# Minibinder designs against a YbgC/FadM family acyl-CoA thioesterase

The target is a YbgC/FadM family acyl-CoA thioesterase from Actinomycetota.

Target sequence: MPDPSTSPSDFAFSHRIRVRFSETDAMGIVHHSRYLPYLEEARVAYLRHIGHPYSSLRDDGVDYAVLEAHVKYLKPLRFDDVVTVHLMVSAASRASFSMSYLLTVDDRVHATARTMHGCVNAEGRPIRMPRWLLEMAPRPD

Starting binder sequence: DDDDDDDFPMEESLYLRGYLPRISFEYNGHEFRVDLDGDVVRAYADGEEYQVVEFNPDPFPSSAAVWARLEQIGFDFMRAFQ

Predicted complex (target, then binder):
């Protein structure tokens, strides 16, 4: 997977998160493990924004499982930062979809990330990707 | 249009069998990777394997539980390497 863009204008959506004290160490620096929950919050917000809220997926017995994740840590996040998580669907197929993320504070780049997801039913069996999600991916060059 | 699970190609459906969950990080000039490989997790720094940790999710714990364990091993490895 290529590294995500570091240009906010390349992303389809953004979501803002204020860093809370409980997410930081004694020096006020966000624990590296907390970045993944920020990505998840942004994903949930995005699904709501495009009219496919996560709660509706769960009601239909559909979930997306994380298959792969990558985080590139460039600058620390700190208590009370307002983190803008920019995101887009970067690729989609019948078996999986991928998302790219850019995390900024005051337009400065702090991290990039990517995730890949598979679609599963309530029994945890893989199922085909919904067509609406395939439509979110950029067209091939 | 869509048929049930029996029409879904086997290779496209092999999430737990044929696809290995992976998490990776780039931090402080290093690249860290952890891969679930059957009943072990393998941890790499800059392409070199440093750890093999027993992990046996049999038959299929929830995807969230598998992922949470992989995250924990990965973050612990990255912290210890520093």
């Amino acid at each position: 997977m290529p590294d995500p863009s570091t240009s906010p204008s390349d992303f389809a959506f953004s979501h803002r998160i204020r860093v809370r004290f409980s997410e930081t160490d004694a020096m006020g620096i966000v624990h590296h493990s907390r970045y993944l929950p920020y990505l998840e919050e942004a994903r949930v917000a995005y699904l709501r924004h495009i009219g496919h809220p996560y709660s509706s997926l769960r009601d239909d017995g559909v979930d997306y499982a994380v298959l792969e994740a990558h985080v590139k840590y460039l600058k620390p996040l700190r208590f009370d930062d307002v983190v803008t998580v920019h995101l887009m669907v970067s690729a989609a197929s019948r078996a999986s979809f991928s998302m790219s993320y850019l995390l900024t504070v005051d337009d400065r780049v702090h991290a990039t990330a990517r995730t890949m997801h598979g679609c599963v039913n309530a029994e945890g069996r893989p199922i085909r990707m919904p067509r609406w999600l395939l439509e979110m991916a950029p067209r091939p060059d | 249009d869509d048929d049930d699970d029996d029409d879904f190609p086997m290779e496209e459906s092999l999430y737990l069998r044929g696809y290995l969950p992976r998490i990776s990080f780039e931090y402080n000039g290093h690249e860290f990777r952890v891969d679930l490989d059957g009943d072990v997790v393998r941890a790499y720094a800059d392409g070199e394997e440093y750890q093999v940790v027993e992990f046996n999710p049999d038959p299929f714990p929830s995807s969230a539980a598998v992922w949470a364990r992989l995250e924990q091993i990965g973050f612990d490895f990255m912290r210890a390497f520093q």

Every structure and binding outcome here is computed rather than measured.

## 1. Phe25Tyr

Phe25, in the binder's first strand, rests against target Tyr73. The Phe25Tyr variant looks, in prediction, like a worse binder than the baseline, which is the starting design. Tyrosine keeps that contact, and binder Glu26 gains a hydrogen bond to target His70. The added hydroxyl may be poorly accommodated, though the contacts show no obvious penalty.

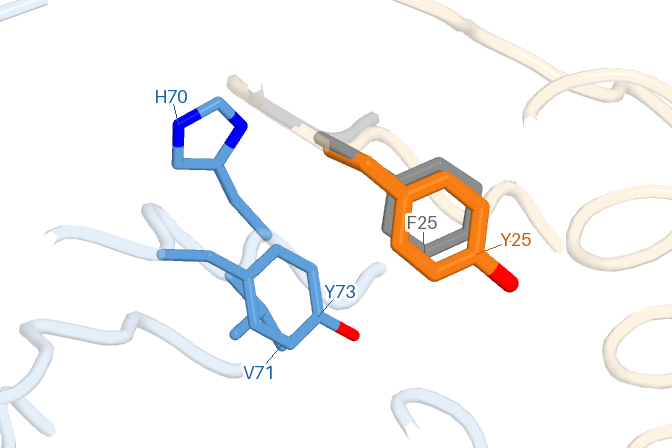
Phe25Tyr beside target His70, Val71 and Tyr73, with the old side chain gray, the new one orange and target residues blue. In every panel, a dashed line is a polar contact in that particular model; the description keeps to bonds found in a majority of the models.

## 2. Tyr19Gly, Glu26Asp and Phe75Ser

Binder loop residue Tyr19 touches target Leu67 and Met116. In the first strand, Glu26 pairs its backbone with target Val71 and Tyr73 and forms a salt bridge with Lys72. Phe75, in the second helix, covers target His32, Ser33 and Leu36.

This variant's engagement with the target likely fades sharply. Gly19 has no steady contact. Asp26 keeps the backbone pairing and hydrogen-bonds to His70, but loses the salt bridge. Ser75 bonds to the Ser33 backbone but gives up Leu36. Lost hydrophobic burial and charge pairing are plausible causes, though no single edit can be blamed.

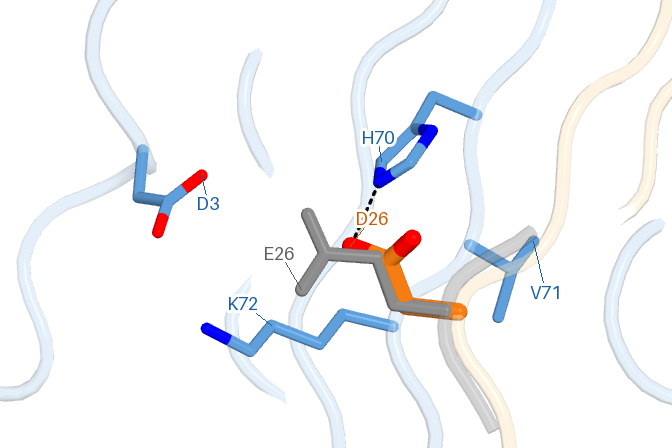
Glu26Asp with target Asp3, His70, Val71 and Lys72.

## 3. Pro21Val

Pro21, in the loop before the binder's first strand, only grazes target Leu67. The Pro21Val edit is predicted to leave affinity about the same. Valine settles against Leu67 and the pose shifts, but this extra nonpolar contact apparently buys little.

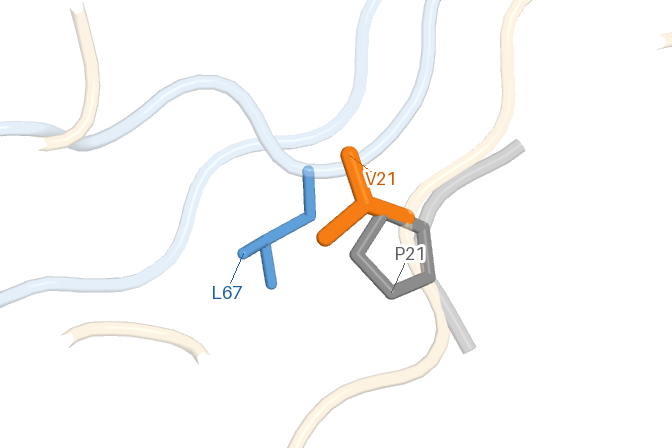
Pro21Val next to target Leu67.

## 4. Asp2Asn

Asp2, in the binder's acidic N-terminal tail, brushes target Arg128. On a quick pass, Asp2Asn seems binding-neutral in the model. The pose shifts and Asn2 has no steady partner, suggesting that this charge contributes little.

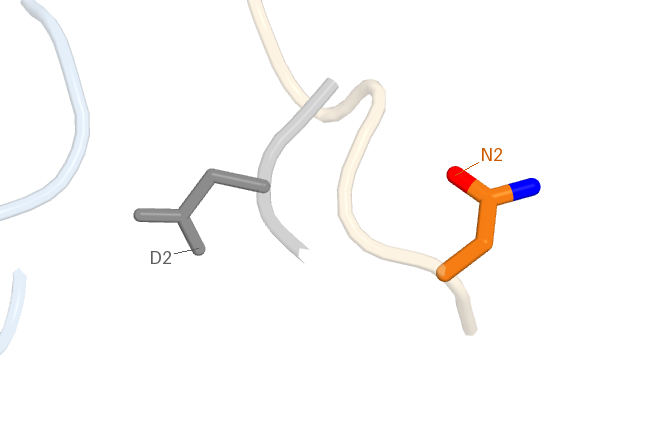
Asp2Asn, with the old binder laid onto the new pose and no target residue near enough to draw.

## 5. Tyr15Arg

Tyr15, in the binder's first helix, lies against target Leu67. The Tyr15Arg variant is predicted to be a better binder than the baseline. The binder repositions and Arg15 makes no steady target contact, so the contacts do not explain the gain. This design becomes the baseline.

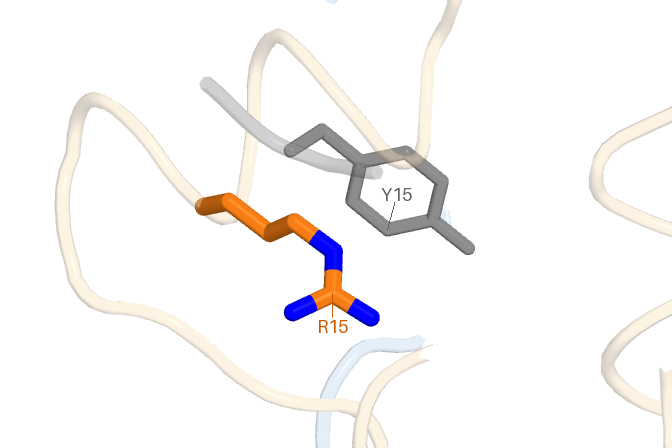
Tyr15Arg, with the old binder superimposed on the new pose and no target residue within drawing range.

## 6. Met78Thr

Met78, in the binder's second helix, leans on target His32. With Met78Thr, predicted engagement falls steeply. Thr78 has no lasting contact and the pose shifts. Binder Tyr27 also loses His32, while Tyr19 and Trp67 change partners. Threonine is short, β-branched and less suited to helices, so it probably cannot replace methionine's reach.

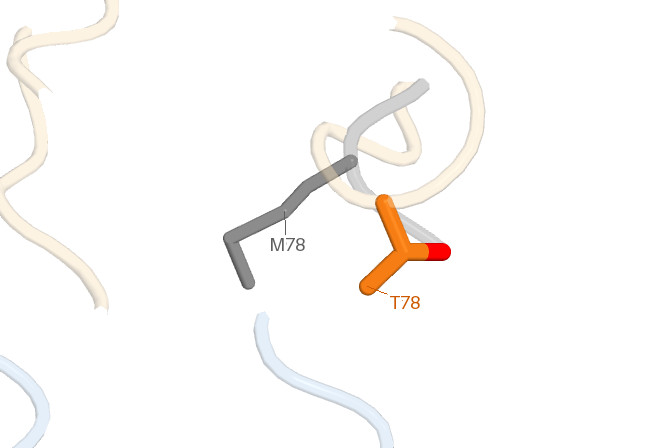
Met78Thr, with the old binder overlaid on the new pose and no target residue close enough to show.

## 7. Asp6Glu

Asp6, in the binder's tail, barely reaches target Arg125. The Asp6Glu edit is expected to spare affinity. Glutamate keeps the charge and skims target Arg94 instead, consistent with a tail that has no fixed docking site.

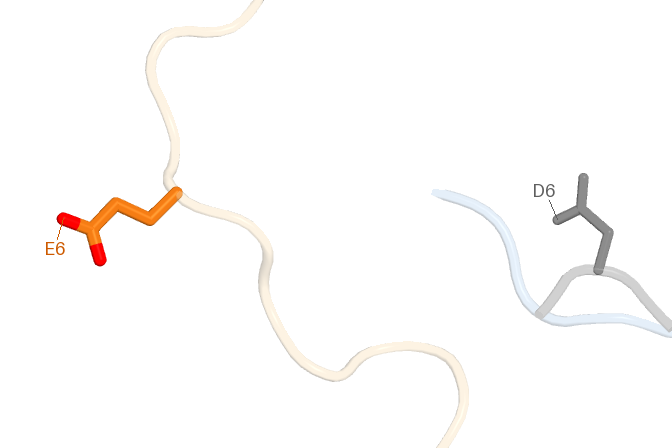
Asp6Glu, with the old binder laid onto the new pose and no target residue near enough to draw.

## 8. Glu31Arg

Glu31, in the binder's second strand, has a glancing contact with target His70. At first look, Glu31Arg seems to make no difference to modelled binding. Arg31 finds no steady partner, while binder Glu26 picks up a hydrogen bond to His70. Tolerance of a charge reversal suggests that position 31 is peripheral.

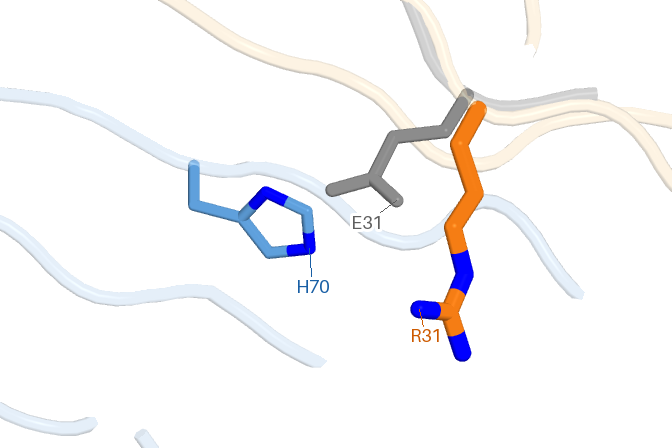
Glu31Arg near target His70.

## 9. Pro21Gln

Binder Pro21 still makes only faint contact with target Leu67. The Pro21Gln variant looks like a better binder than the baseline in the prediction. Gln21 hydrogen-bonds to the backbone of target Val66. As the pose shifts, binder Leu16 comes to rest on target Leu67, Gly118 and Pro126, while binder Ile23 eases off Ala69.

Valine here was neutral on the starting design, so removing proline is probably not enough. Glutamine's polar reach or the new seating of Leu16 may supply the gain. This design becomes the baseline, carrying Tyr15Arg and Pro21Gln.

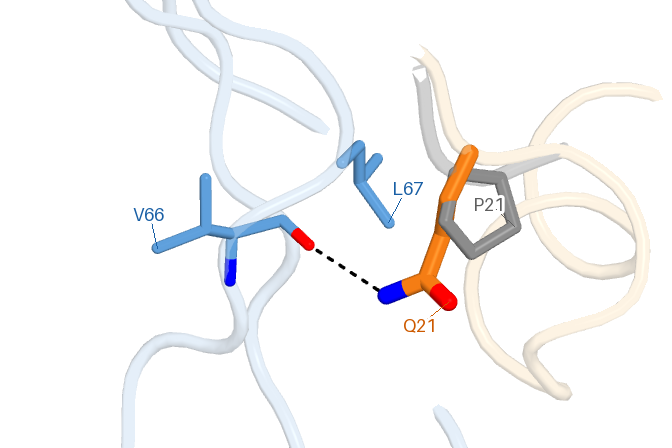
Pro21Gln with target Val66 and Leu67.

## 10. Phe25Met

Binder Phe25 holds its ring against target Tyr73. The Phe25Met variant's engagement with the target likely weakens. Methionine still touches Tyr73, but a flexible chain may fill the space less well than a flat ring. Since tyrosine also fared worse, neither aromaticity nor hydrophobicity alone seems sufficient.

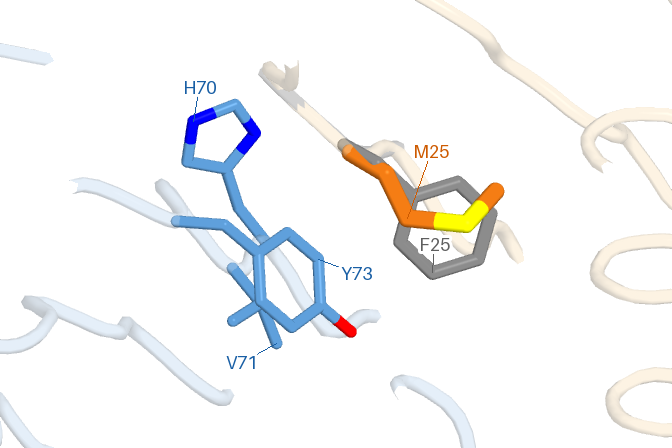
Phe25Met alongside target His70, Val71 and Tyr73.

## 11. Ser24Gln

Ser24, in the binder's first strand, makes backbone hydrogen bonds to target Ala69 and Val71 and also hydrogen-bonds to His70. The Ser24Gln edit severely compromises predicted affinity. The backbone pairing survives, but glutamine merely lies against His70. It is probably too long to reproduce serine's close-range bond.

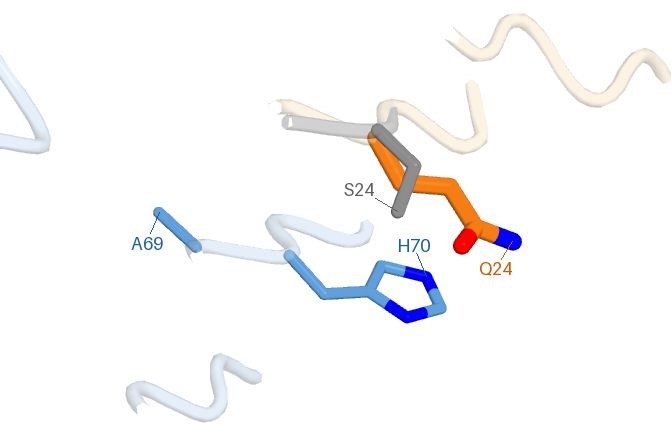
Ser24Gln with target Ala69 and His70.

## 12. Phe25Trp

This edit enlarges the binder ring that meets target Tyr73. A quick read of the prediction is that Phe25Trp hurts binding badly. Trp25 touches both Val71 and Tyr73, but binder Phe75 loses target Leu36. The bulkier ring may disturb neighboring packing. Together, the tyrosine, methionine and tryptophan results suggest a site closely fitted to phenylalanine.

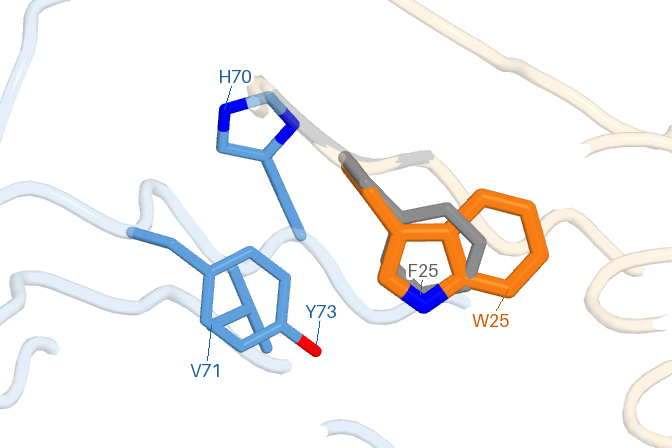
Phe25Trp beside target His70, Val71 and Tyr73.

## 13. Tyr27His

Tyr27, in the binder's first strand, contacts target His32 and Tyr73. The Tyr27His variant is modelled as neither a better nor a worse binder than the baseline. Histidine keeps both contacts, and binder Gln21 adds one with target Leu67. A smaller aromatic ring apparently suffices, but the edit is not kept.

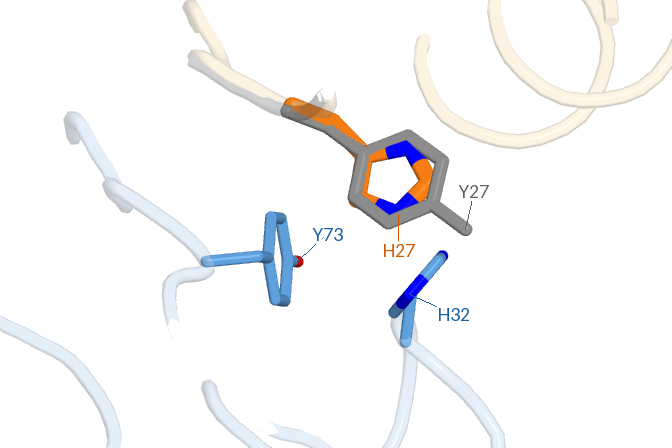
Tyr27His with target His32 and Tyr73.

## 14. Ser24Gly

This edit removes the binder serine side chain that hydrogen-bonds to target His70. The Ser24Gly variant's engagement likely fades. Backbone pairing with Ala69 and Val71 persists, and binder Gln21 swaps its bond to Val66 for backbone pairing with Leu67. Both glycine and glutamine forfeit the His70 bond, which points to serine's hydroxyl as important. Glycine may also loosen the strand.

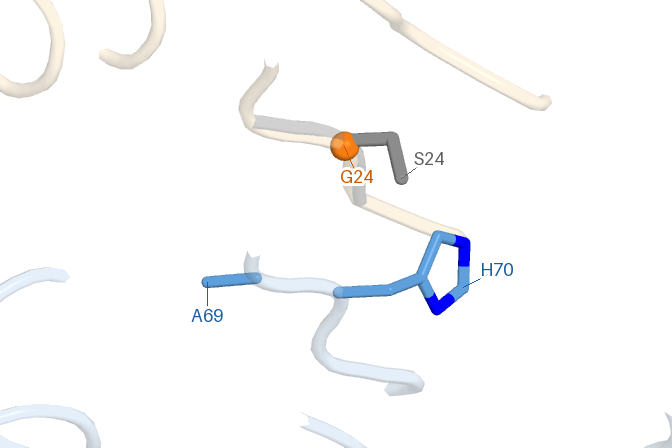
Ser24Gly near target Ala69 and His70.

## 15. Leu16Phe, Arg22Glu and Ile23Val

Leu16, in the binder's first helix, sits on target Leu67, Gly118 and Pro126. In the first strand, Arg22 pairs its backbone with target Leu67 and Ala69 and lies along Glu68, while Ile23 grazes Leu36 and Ala69.

Together, the edits are predicted to cut affinity heavily. Phe16 has no steady contact, and Val23 only brushes Ala69. Glu22 keeps the backbone pairing but places a negative charge beside Glu68. Repulsion and lost packing could both contribute, and this design cannot separate them.

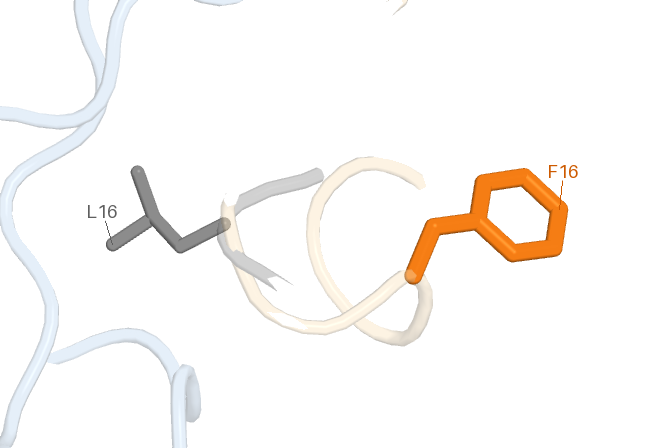
Leu16Phe, with the old binder superimposed on the new pose and no target residue close enough to show.

## 16. Arg15Tyr, Leu20Ile and Arg22Tyr

In the baseline, binder Arg15 now rests on target Leu67, loop residue Leu20 barely meets Leu67, and Arg22 lies along Glu68. On a quick pass, this combination seems to hurt modelled binding greatly.

Tyr15 has no steady contact, and Ile20 only skims Leu67 and Glu68. Tyr22 keeps the backbone pairing and hydrogen-bonds to Glu68, but binder Leu16 loses its hold on Leu67, Gly118 and Pro126. Unseating the first helix and removing positive charge near Glu68 are possible causes, with no edit isolated.

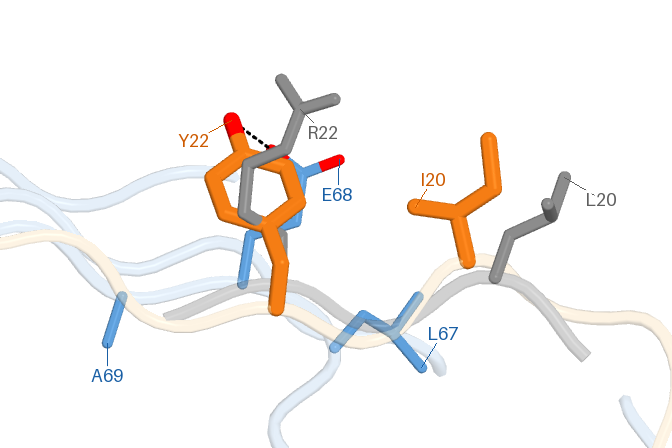
Arg22Tyr and Leu20Ile with target Leu67, Glu68 and Ala69.

## 17. Asp6Glu, Asn56Asp and Arg79Glu

Binder Asp6 in the tail, Asn56 in a loop and Arg79 in the second helix all lack steady target contacts in the baseline. The combined variant looks like a better binder than the baseline in prediction. Glu79 hydrogen-bonds to target His32, while Glu6 and Asp56 make no lasting contact. Binder Gln21 loses its bond to Val66, so that bond appears dispensable.

The His32 bond is an appealing explanation, and Asp6Glu alone was neutral on an earlier baseline. However, the edits also make the binder more negative, and none can take sole credit. All three are kept.

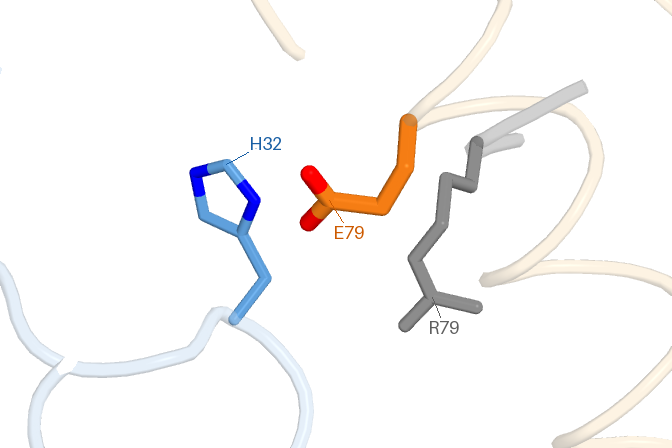
Arg79Glu next to target His32.

## The best design

Design 17 is the best overall, with a confidently modelled interface and far better predicted binding than the start. It carries Asp6Glu, Tyr15Arg, Pro21Gln, Asn56Asp and Arg79Glu.

Final binder sequence: DDDDDEDFPMEESLRLRGYLQRISFEYNGHEFRVDLDGDVVRAYADGEEYQVVEFDPDPFPSSAAVWARLEQIGFDFMEAFQ

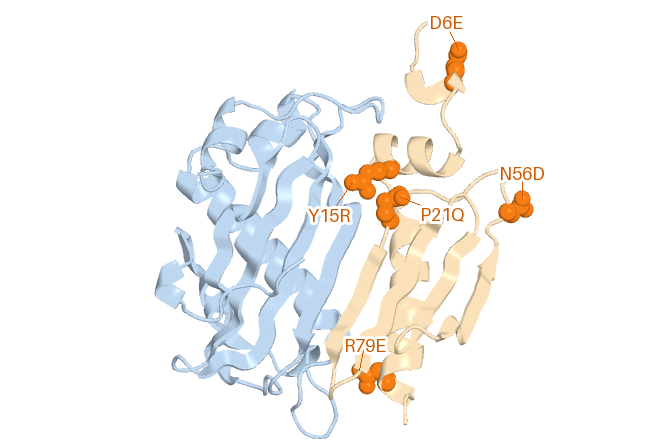
The whole final complex, with the target pale blue, the binder pale orange and side chains that differ from the start as orange spheres.

## What the target wants

The predictions favor a binder strand that pairs with the target's backbone at Leu67, Ala69, Val71 and Tyr73. Pairing alone is not enough, since it survives in much poorer designs. Binder position 24 favors serine, bonded to target His70, and position 25 favors phenylalanine against Tyr73. Position 27 accepts tyrosine or histidine. Arg22 beside target Glu68 and Glu26 beside Lys72 offer complementary charges, though neither is tested alone.

On one flank, the models favor long or bulky hydrophobic side chains over target His32, Ser33 and Leu36. Binder Met78 has the most direct support, while Phe75 and the hydrogen-bonding Glu79 are supported only by combined edits.

On the other flank, they favor Arg15 and Gln21. In the final model, Arg15 forms a salt bridge with target Glu68, Gln21 pairs its backbone with Leu67, and binder Leu16 rests on Pro126.

The predictions argue against lengthening or removing the serine side chain at 24, replacing Phe25 or shortening Met78, and more tentatively against an acid facing target Glu68. Single edits at binder positions 2, 6 and 31 offer little.